A leucine on a loop anchors this site on the PH domain of human Pleckstrin homology domain-containing family N member 1, and the binder, a nanobody, gathers its side chains around it. All structures here, and all verdicts on whether binding rises, falls or holds, are computed rather than measured.

Target sequence: AVCASRVKLQHLPAQEQWDRLLVLYPTSLAIFSEELDGLCFKGELPLRAVHINLEEKEKQIRSFLIEGPLINTIRVVCASYEDYGHWLLCLRAVTHRE

Starting nanobody: EVQLVESGGGLVQPGGSLTLSCAASGFTVSDHPMAWYRQAPGKKRELVAGIKSDGSTNYADSVKGRFTISRDNAKNSVYLQMNSLRAEDTAVYYCAAGNNFSSDDLPYTPYWGQGTLVTVSS

The predicted pose of the binder on its target:
Amino acid sequence: AVCASRVKLQHLPAQEQWDRLLVLYPTSLAIFSEELDGLCFKGELPLRAVHINLEEKEKQIRSFLIEGPLINTIRVVCASYEDYGHWLLCLRAVTHRE
Amino acid sequence: EVQLVESGGGLVQPGGSLTLSCAASGFTVSDHPMAWYRQAPGKKRELVAGIKSDGSTNYADSVKGRFTISRDNAKNSVYLQMNSLRAEDTAVYYCAAGNNFSSDDLPYTPYWGQGTLVTVSS
């Protein structure tokens, strides 16, 4: 994995936030929930099917957006600014890789 | 079980109109991004029109002003109104349902219908 951390996911326009483990691979994002018996796979988004929106207004809440024609926009809220900075570096690295 | 069933395709003359329907079951259409795609022979499948949960719409440049996507939540259905049809609109049209990730039973990959053929020919 390129990057992984615990995040809160918000599936816009809903207000609910879900605790998830978000894992970045070179070509995809994988989403897990942490259960008593271990990790539960919730899904995977190919990076070619989405784009990452790093708008400055989302920076205030340590977040970035995942957008695409066949998903509702996902707001990823990082637990710390350290995690947020790491995600930005990792996401830029994989999107520049083509 | 998730199902998308398209209907309304057929043969129509240039300049004519046609309404495509997509009846969904196994999920609530208003909770998901929904879209119409089309695929002409020898071409890649392309986005035609989309409607997100919040009602916002988007269209391919080639169909703007001629096509309208809409949804009827009571009937759990999505529609594509196609006006001023042209020969280049000839294609198989597919209904697609995207992920909302807050729904417990739907996978992160999109669902597709079987397609409905639209032929625009004189």
């Amino acid at each position: 994995a390129v990057c992984a951390s615990r995040v809160k996911l918000q599936h816009l326009p809903a207000q609910e936030q879900w605790d998830r483990l978000l894992v970045l691979y070179p070509t995809s994002l994988a989403i897990f929930s942490e259960e008593l018996d271990g990790l539960c796979f919730k899904g995977e988004l190919p990076l070619r099917a989405v784009h990452i929106n790093l708008e400055e207004k989302e920076k205030q809440i340590r977040s970035f957006l995942i957008e695409g024609p066949l998903i509702n926009t996902i707001r990823v809220v990082c637990a710390s600014y350290e995690d947020y900075g790491h995600w930005l570096l990792c996401l830029r690295a994989v999107t520049h890789r083509e | 079980e998730v199902q998308l069933v398209e209907s309304g395709g057929g043969l129509v003359q240039p300049g004519g109109s046609l309404t495509l329907s997509c009846a969904a079951s196994g999920f609530t259409v208003s909770d998901h991004p929904m879209a119409w795609y089309r695929q002409a022979p020898g071409k890649k499948r392309e986005l035609v029109a989309g409607i997100k949960s919040d009602g916002s719409t988007n269209y391919a440049d080639s169909v703007k002003g001629r096509f309208t996507i809409s949804r009827d939540n009571a009937k759990n259905s999505v529609y594509l109104q196609m006006n001023s049809l042209r020969a280049e609109d000839t294609a198989v049209y597919y209904c697609a349902a995207g992920n909302n990730f807050s729904s417990d039973d739907l996978p992160y990959t999109p669902y597709w219908g079987q397609g409905t053929l639209v032929t625009v020919s004189s």

Numbering is sequential along each chain and follows no antibody scheme. The leucine is target L70, surrounded by binder P33 from CDR1, A96 and P110 from CDR3, and framework residues Y37 and W112. Its backbone hydrogen-bonds to that of binder N99, while binder L47 rests on neighbouring target P69. From CDR2, K52 hydrogen-bonds to the target backbone at G68 and I71.

Each mutant is built on and compared with the working design, the best so far, which at first is the starting nanobody. All mutations are in the binder.

P110->F, in CDR3, leaves the binder about as sticky toward the target in the model. Proline lies against target L70, and phenylalanine also reaches L45, A49 and I71. The wider hydrophobic contact brings no clear benefit, for reasons the contacts do not reveal, and P110 stays.

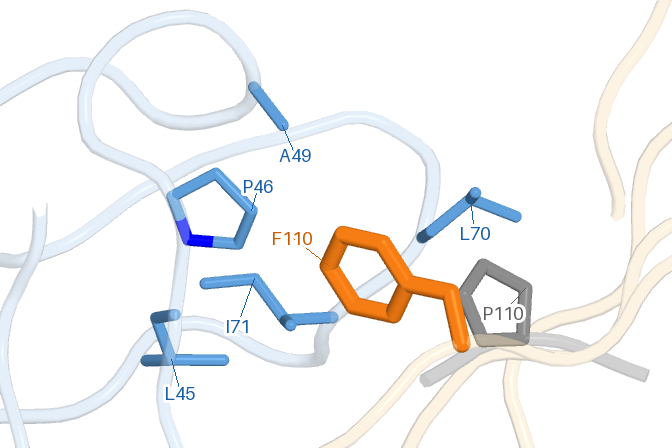
P110->F, with the old side chain in gray, the new one in orange, and target L45, P46, A49, L70 and I71 in blue. The close-ups each come from a single predicted structure, whose polar contacts are dashed; the text follows the consensus of the predictions, so the two can differ.

S53->G, F101->T and P110->A, set against the working design, give roughly a predicted tie. Binder S53 gives up its hydrogen bond to target N72, F101 its hold on H11, L45 and I71, and P110 its packing on L70. The smaller replacements only graze the target, so the contacts leave the tie unexplained. None is kept.

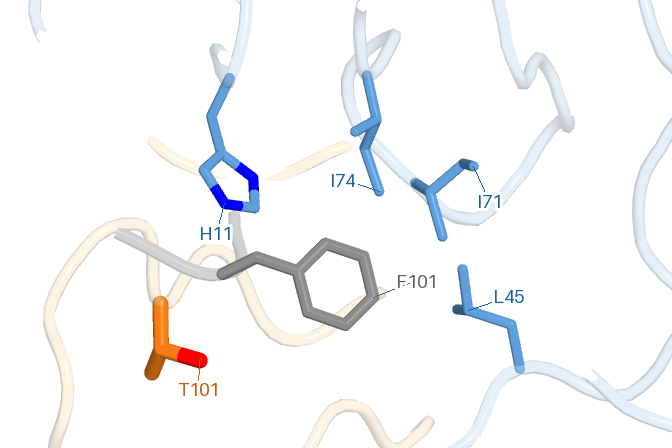
F101->T beside target H11, L45, I71 and I74.

With P33->T, interaction with the target is expected to be disfavoured. Proline sits against target L70 and I71, whereas the mutant cannot be placed reliably. A partly polar threonine may suit these hydrophobic neighbours less well, and it frees a backbone that proline restrains. P33 stays.

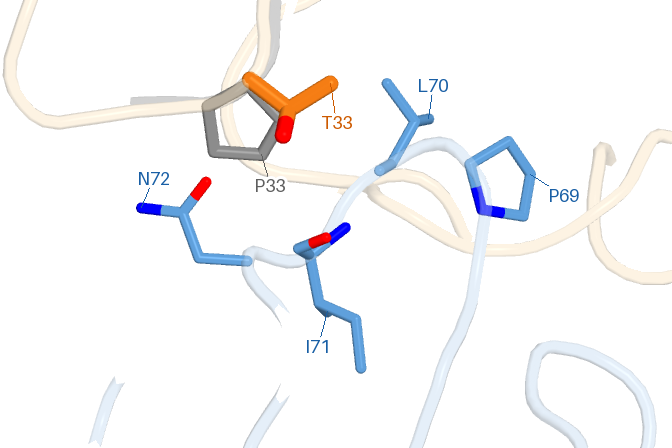
P33->T laid onto the working design's pose, by target L70 and I71.

The complex bearing P33->L, S53->D and Y108->F is predicted to be looser than the working design's. The original residues meet target L70 and I71, N72, and L45, respectively. The mutant has no dependable binding geometry and is dropped; this comparison alone cannot divide the blame.

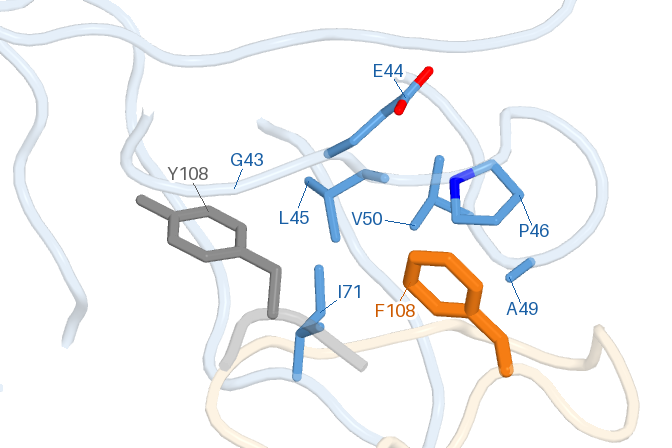
Y108->F overlaid on the working design's pose, near target E44, L45, P46 and A49.

P33->L alone makes the modelled binder less sticky. Proline's fit against target L70 and I71 again gives way to an uncertain pose, so this mutation could account for the previous loss. Hydrophobic character apparently is not enough here, and leucine is set aside.

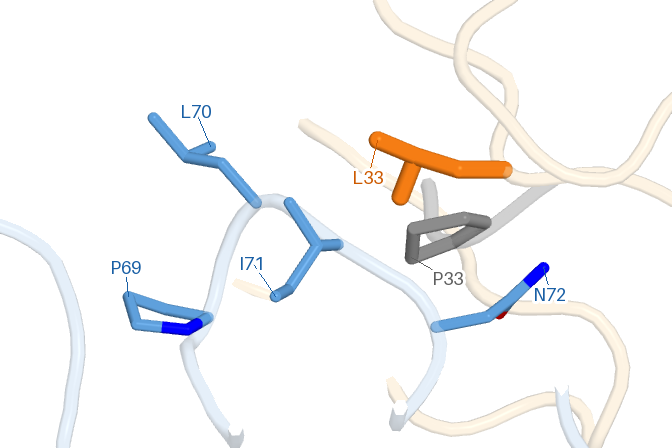
P33->L with target P69, L70, I71 and N72.

Between P33->Y and the working design, the predicted advantage goes to the working design. No trustworthy contacts emerge for tyrosine. Its large ring may be hard to accommodate where compact proline meets target L70 and I71.

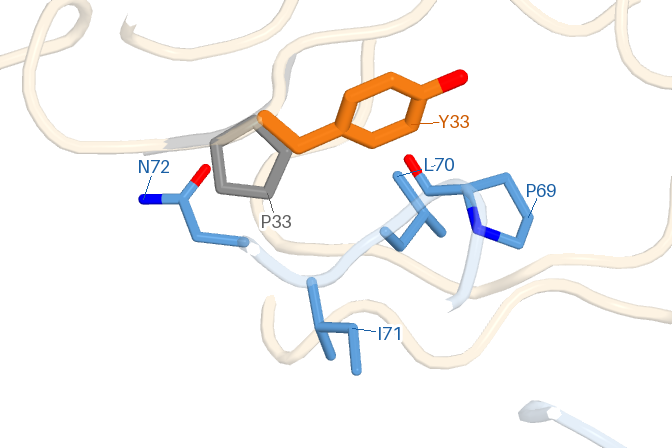
P33->Y superimposed on the working design's pose, against target P69 through N72.

Under P33->G, the computed interaction is disfavoured, and proline stays. Glycine removes the ring that touches target L70 and I71, and the pose is unresolved. Excess bulk therefore cannot explain every loss here; proline's particular shape and stiffness offer a likelier common cause.

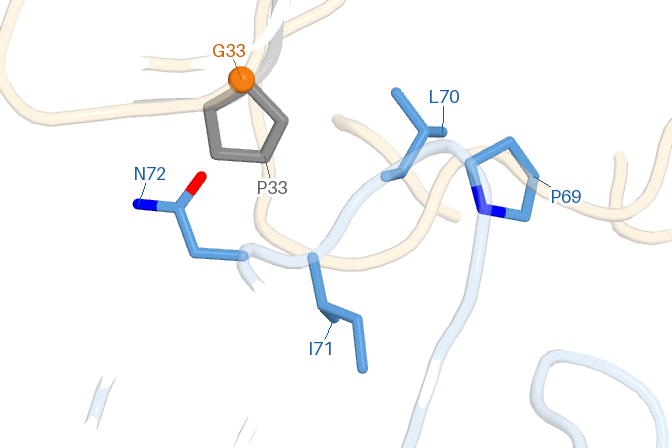
P33->G placed on the working design's pose, beside target L70 and I71.

The mutant carrying P33->E, D54->Y and S102->G is expected to form a looser complex. Beforehand, binder D54 has no lasting contact and S102 only brushes target H11, while P33 is seated on the target loop. That makes P33->E the natural suspect, though no reliable pose supports the inference. All three are discarded.

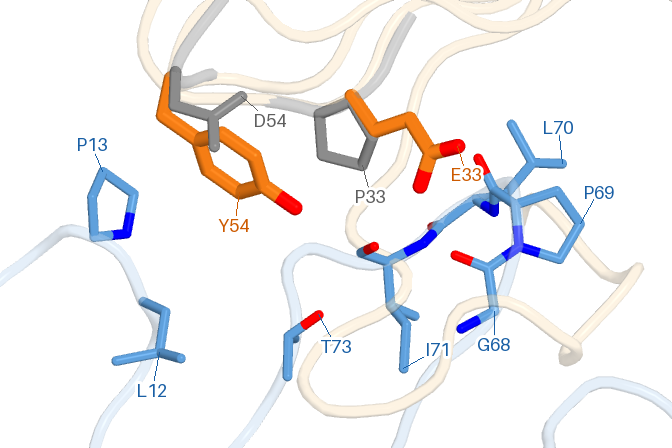
P33->E and D54->Y laid onto the working design's pose, with target L12, P13, L70 and I71.

P33->E by itself renders the binder less sticky in the prediction, so it suffices for a loss without its former companions. Its contacts cannot be established, but a carboxylate beside target L70 and I71 would probably shed water without finding a compensating charge. The working design stands.

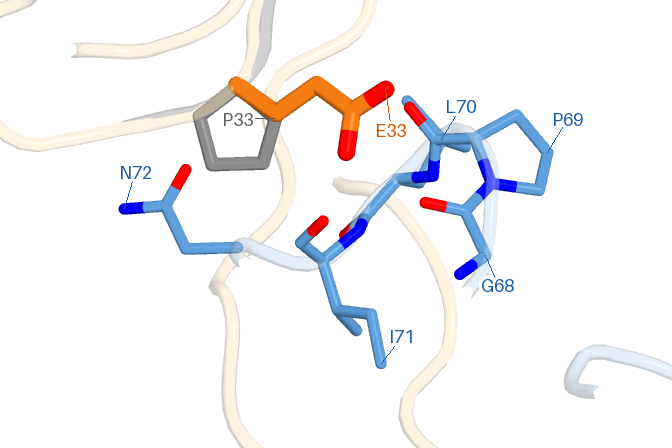
P33->E overlaid on the working design's pose, along target G68 through N72.

N100->H versus the working design is about even in predicted binding. In CDR3, asparagine skims target N72, and histidine skims both H11 and N72. Binder S103 gains packing on target W18, but these adjustments seem to add little overall, and N100 stays.

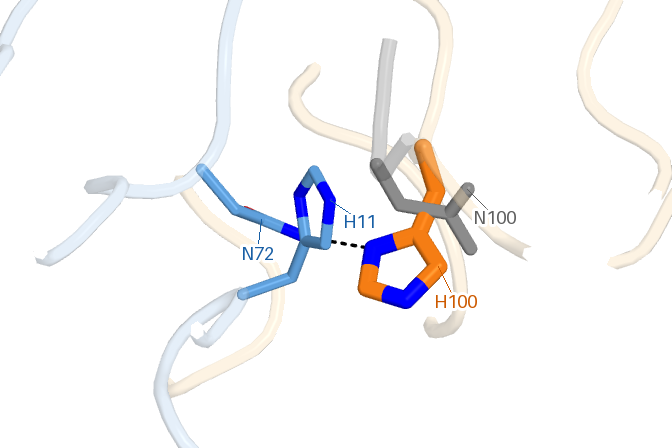
N100->H near target H11 and N72.

With D54->L, G98->S and F101->W, binding is predicted to be disfavoured. Originally D54 makes no steady contact, G98 lightly touches target L70, and F101 lies against H11, L45 and I71. Larger residues might crowd CDR3, but the mutant's placement is uncertain and no mutation is isolated. None carries forward.

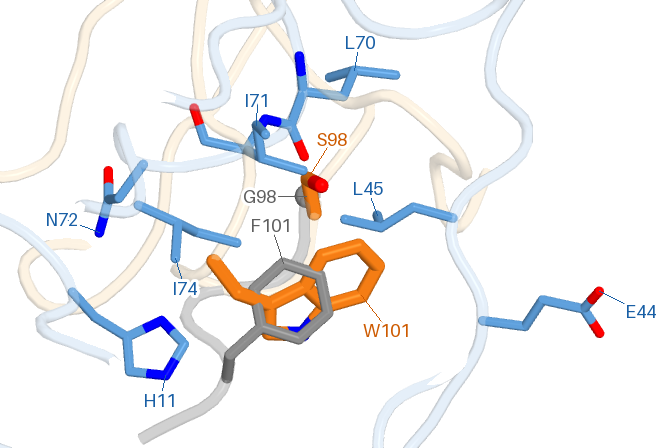
F101->W and G98->S on the working design's pose, with target H11, L45, L70 and I71.

The complex with P33->F is computed to be looser, and the mutation is dropped. Proline's contacts with target L70 and I71 give way to no convincing arrangement. Since phenylalanine fares like tyrosine, the hydroxyl group is unlikely to be tyrosine's main problem.

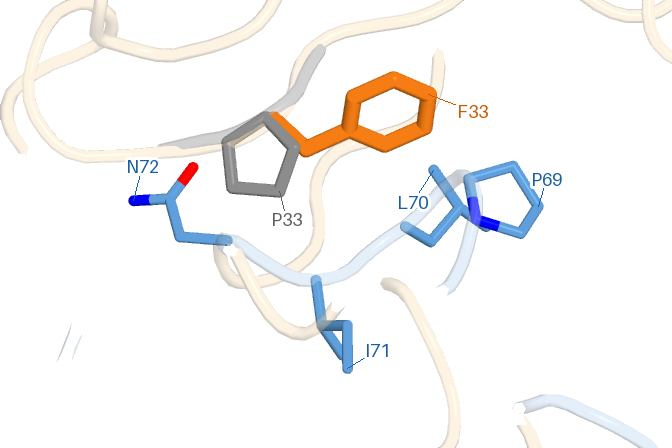
P33->F superimposed on the working design's pose, by target P69 through N72.

P107->L makes the binder far stickier in the model. This CDR3 proline has no steady contact, whereas leucine settles on target F41 and G43, in a strand. Nearby, binder S103 gains packing on target W18 and a backbone hydrogen bond to R20, and binder L106 takes over from F101 in packing on target H11.

A strand glycine such as target G43 leaves an open surface for a side chain to cover. Removing proline may also let CDR3 rearrange, which would explain the changes around it. This mutant becomes the working design.

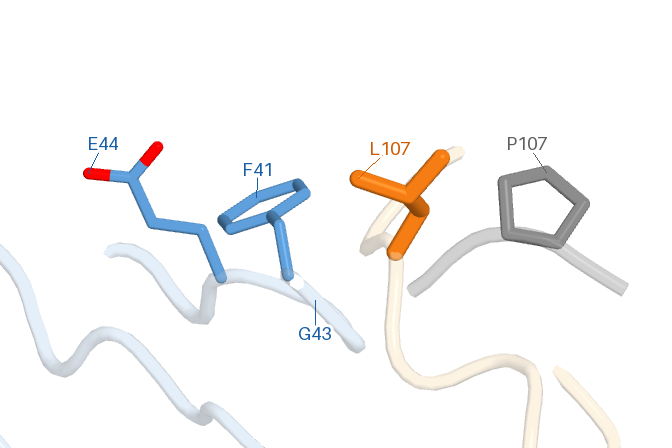
P107->L with target F41, G43 and E44.

Comparing S53->T, D104->E and L106->Y with the new working design gives a large predicted advantage to the mutant. Y106 retains leucine's contacts with target H11, I31 and K42 and its backbone pairing with K42 and E44. It also reaches target L9, G43 and I74 and hydrogen-bonds to H11. Binder E104 preserves the salt bridge to target K42, while T53 loses the bond to N72.

Elsewhere, the backbones of binder N99 and F101 gain bonds to target N72, and binder Y108 loses its backbone bond to E44. Tyrosine, with a broad ring and a polar tip, plausibly suits this mixed patch, but its share is not isolated. All three mutations carry forward.

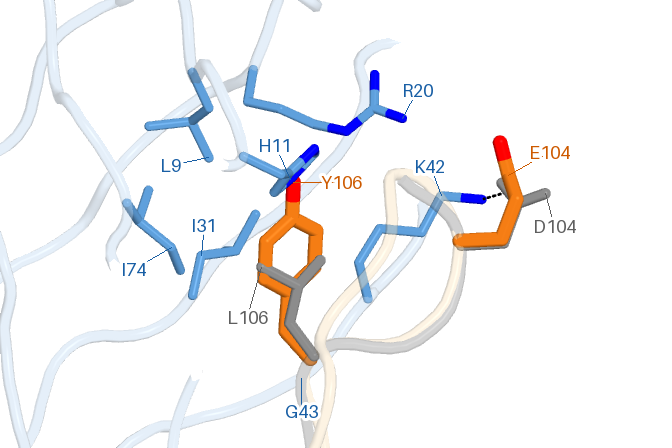
L106->Y and D104->E among target L9, H11, R20, I31, K42 and I74.

Under F101->E, interaction is expected to be strongly disfavoured. Phenylalanine covers target L45, I71 and I74; glutamate keeps only I71 among these, though it hydrogen-bonds to the N72 backbone. Binder N99 also loses its backbone bonds to target L70 and N72. A charge on this hydrophobic patch probably unsettles the neighbouring chain, and F101 stays.

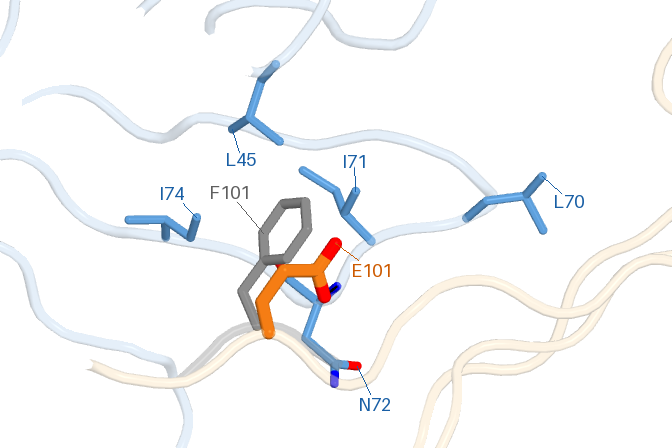
F101->E beside target L45, I71, N72 and I74.

The binder bearing G98->A, Y106->N and L107->I forms a much looser predicted complex. A98 gains packing on target L70, but N106, while still paired with the strand backbone, packs only against I31. I107 merely skims the strand where leucine rests on G43. Binder N99 and F101 lose backbone bonds to the target loop too. Reduced coverage of the strands is a plausible cause, though no single mutation can be blamed. None is kept.

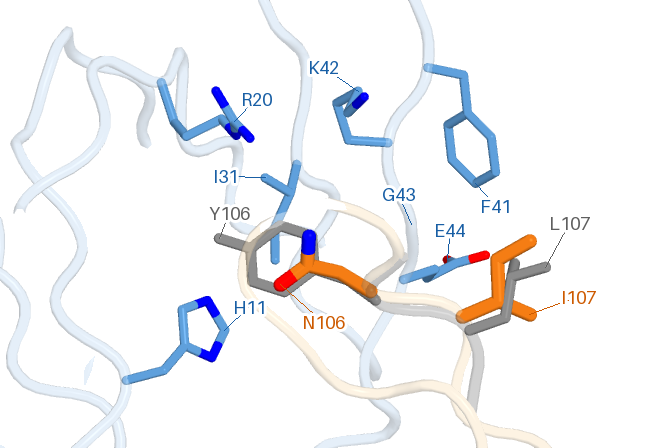
Y106->N and L107->I with target H11, I31 and F41 through E44.

S103->P renders the modelled binder stickier. Proline preserves serine's contact with target W18 and the backbone hydrogen bond to R20, and adds packing on H11. Its ring offers nonpolar surface to these aromatic neighbours and may steady this stretch of CDR3. The mutation joins the working design.

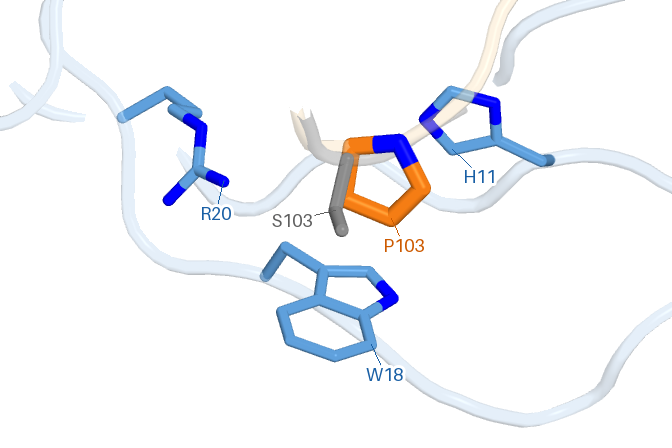
S103->P with target H11, W18 and R20.

When P33->F is weighed against this updated working design, the prediction favours the working design by a wide margin. Phenylalanine still meets target L70 and I71 and adds N72. However, binder K52 loses its bonds to the G68 and I71 backbone, and binder N100 loses its packing on N72. The larger ring seems to gain its contact by displacing its neighbours, so P33 stays.

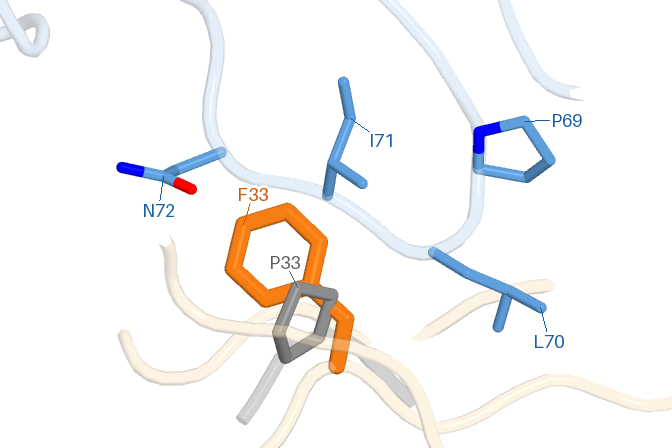
P33->F against target P69, L70, I71 and N72.

The best design overall carries S53->T, S103->P, D104->E, L106->Y and P107->L. It is predicted to bind far better than the starting nanobody, and its interface is modelled with confidence.

Final nanobody: EVQLVESGGGLVQPGGSLTLSCAASGFTVSDHPMAWYRQAPGKKRELVAGIKTDGSTNYADSVKGRFTISRDNAKNSVYLQMNSLRAEDTAVYYCAAGNNFSPEDYLYTPYWGQGTLVTVSS

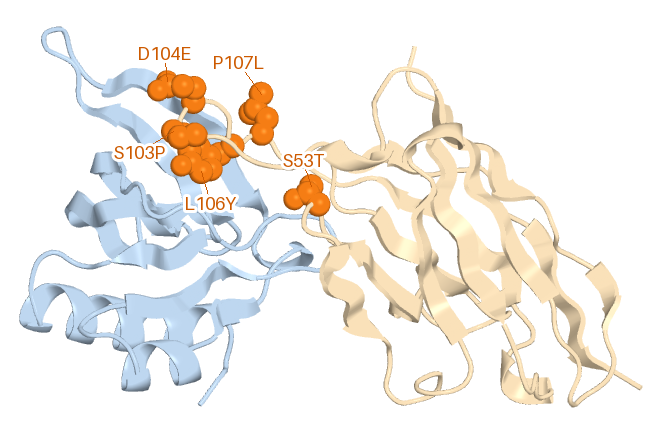
The whole final complex, with the target in pale blue, the binder in pale orange and side chains that differ from the start as orange spheres.

The predictions favour a binder that grips both the target's L70 loop and the adjoining strands. At the loop, that means compact, rigid P33 and the nonpolar surfaces of Y37, L47, A96 and W112, with K52 and N99 hydrogen-bonding to the target backbone. Aromatic F101 and Y108 cover the hydrophobic surface around target I71.

Along the strands, the models favour proline at binder position 103 against target H11 and W18, and leucine at 107 over G43. The preferred design also has an acidic residue at 104 for target R20 and K42, and a large, hydrogen-bonding aromatic at 106 whose backbone pairs with K42 and E44, although E104 and Y106 are supported only as part of a group.

The predictions argue against replacing binder P33, putting a negative charge at 101, or combining a small polar residue at 106 with isoleucine at 107 and alanine at 98. Extra contact alone is a poor guide, as positions 110 and 33 show: a side chain should suit its patch while leaving the interactions that hold the target loop in place.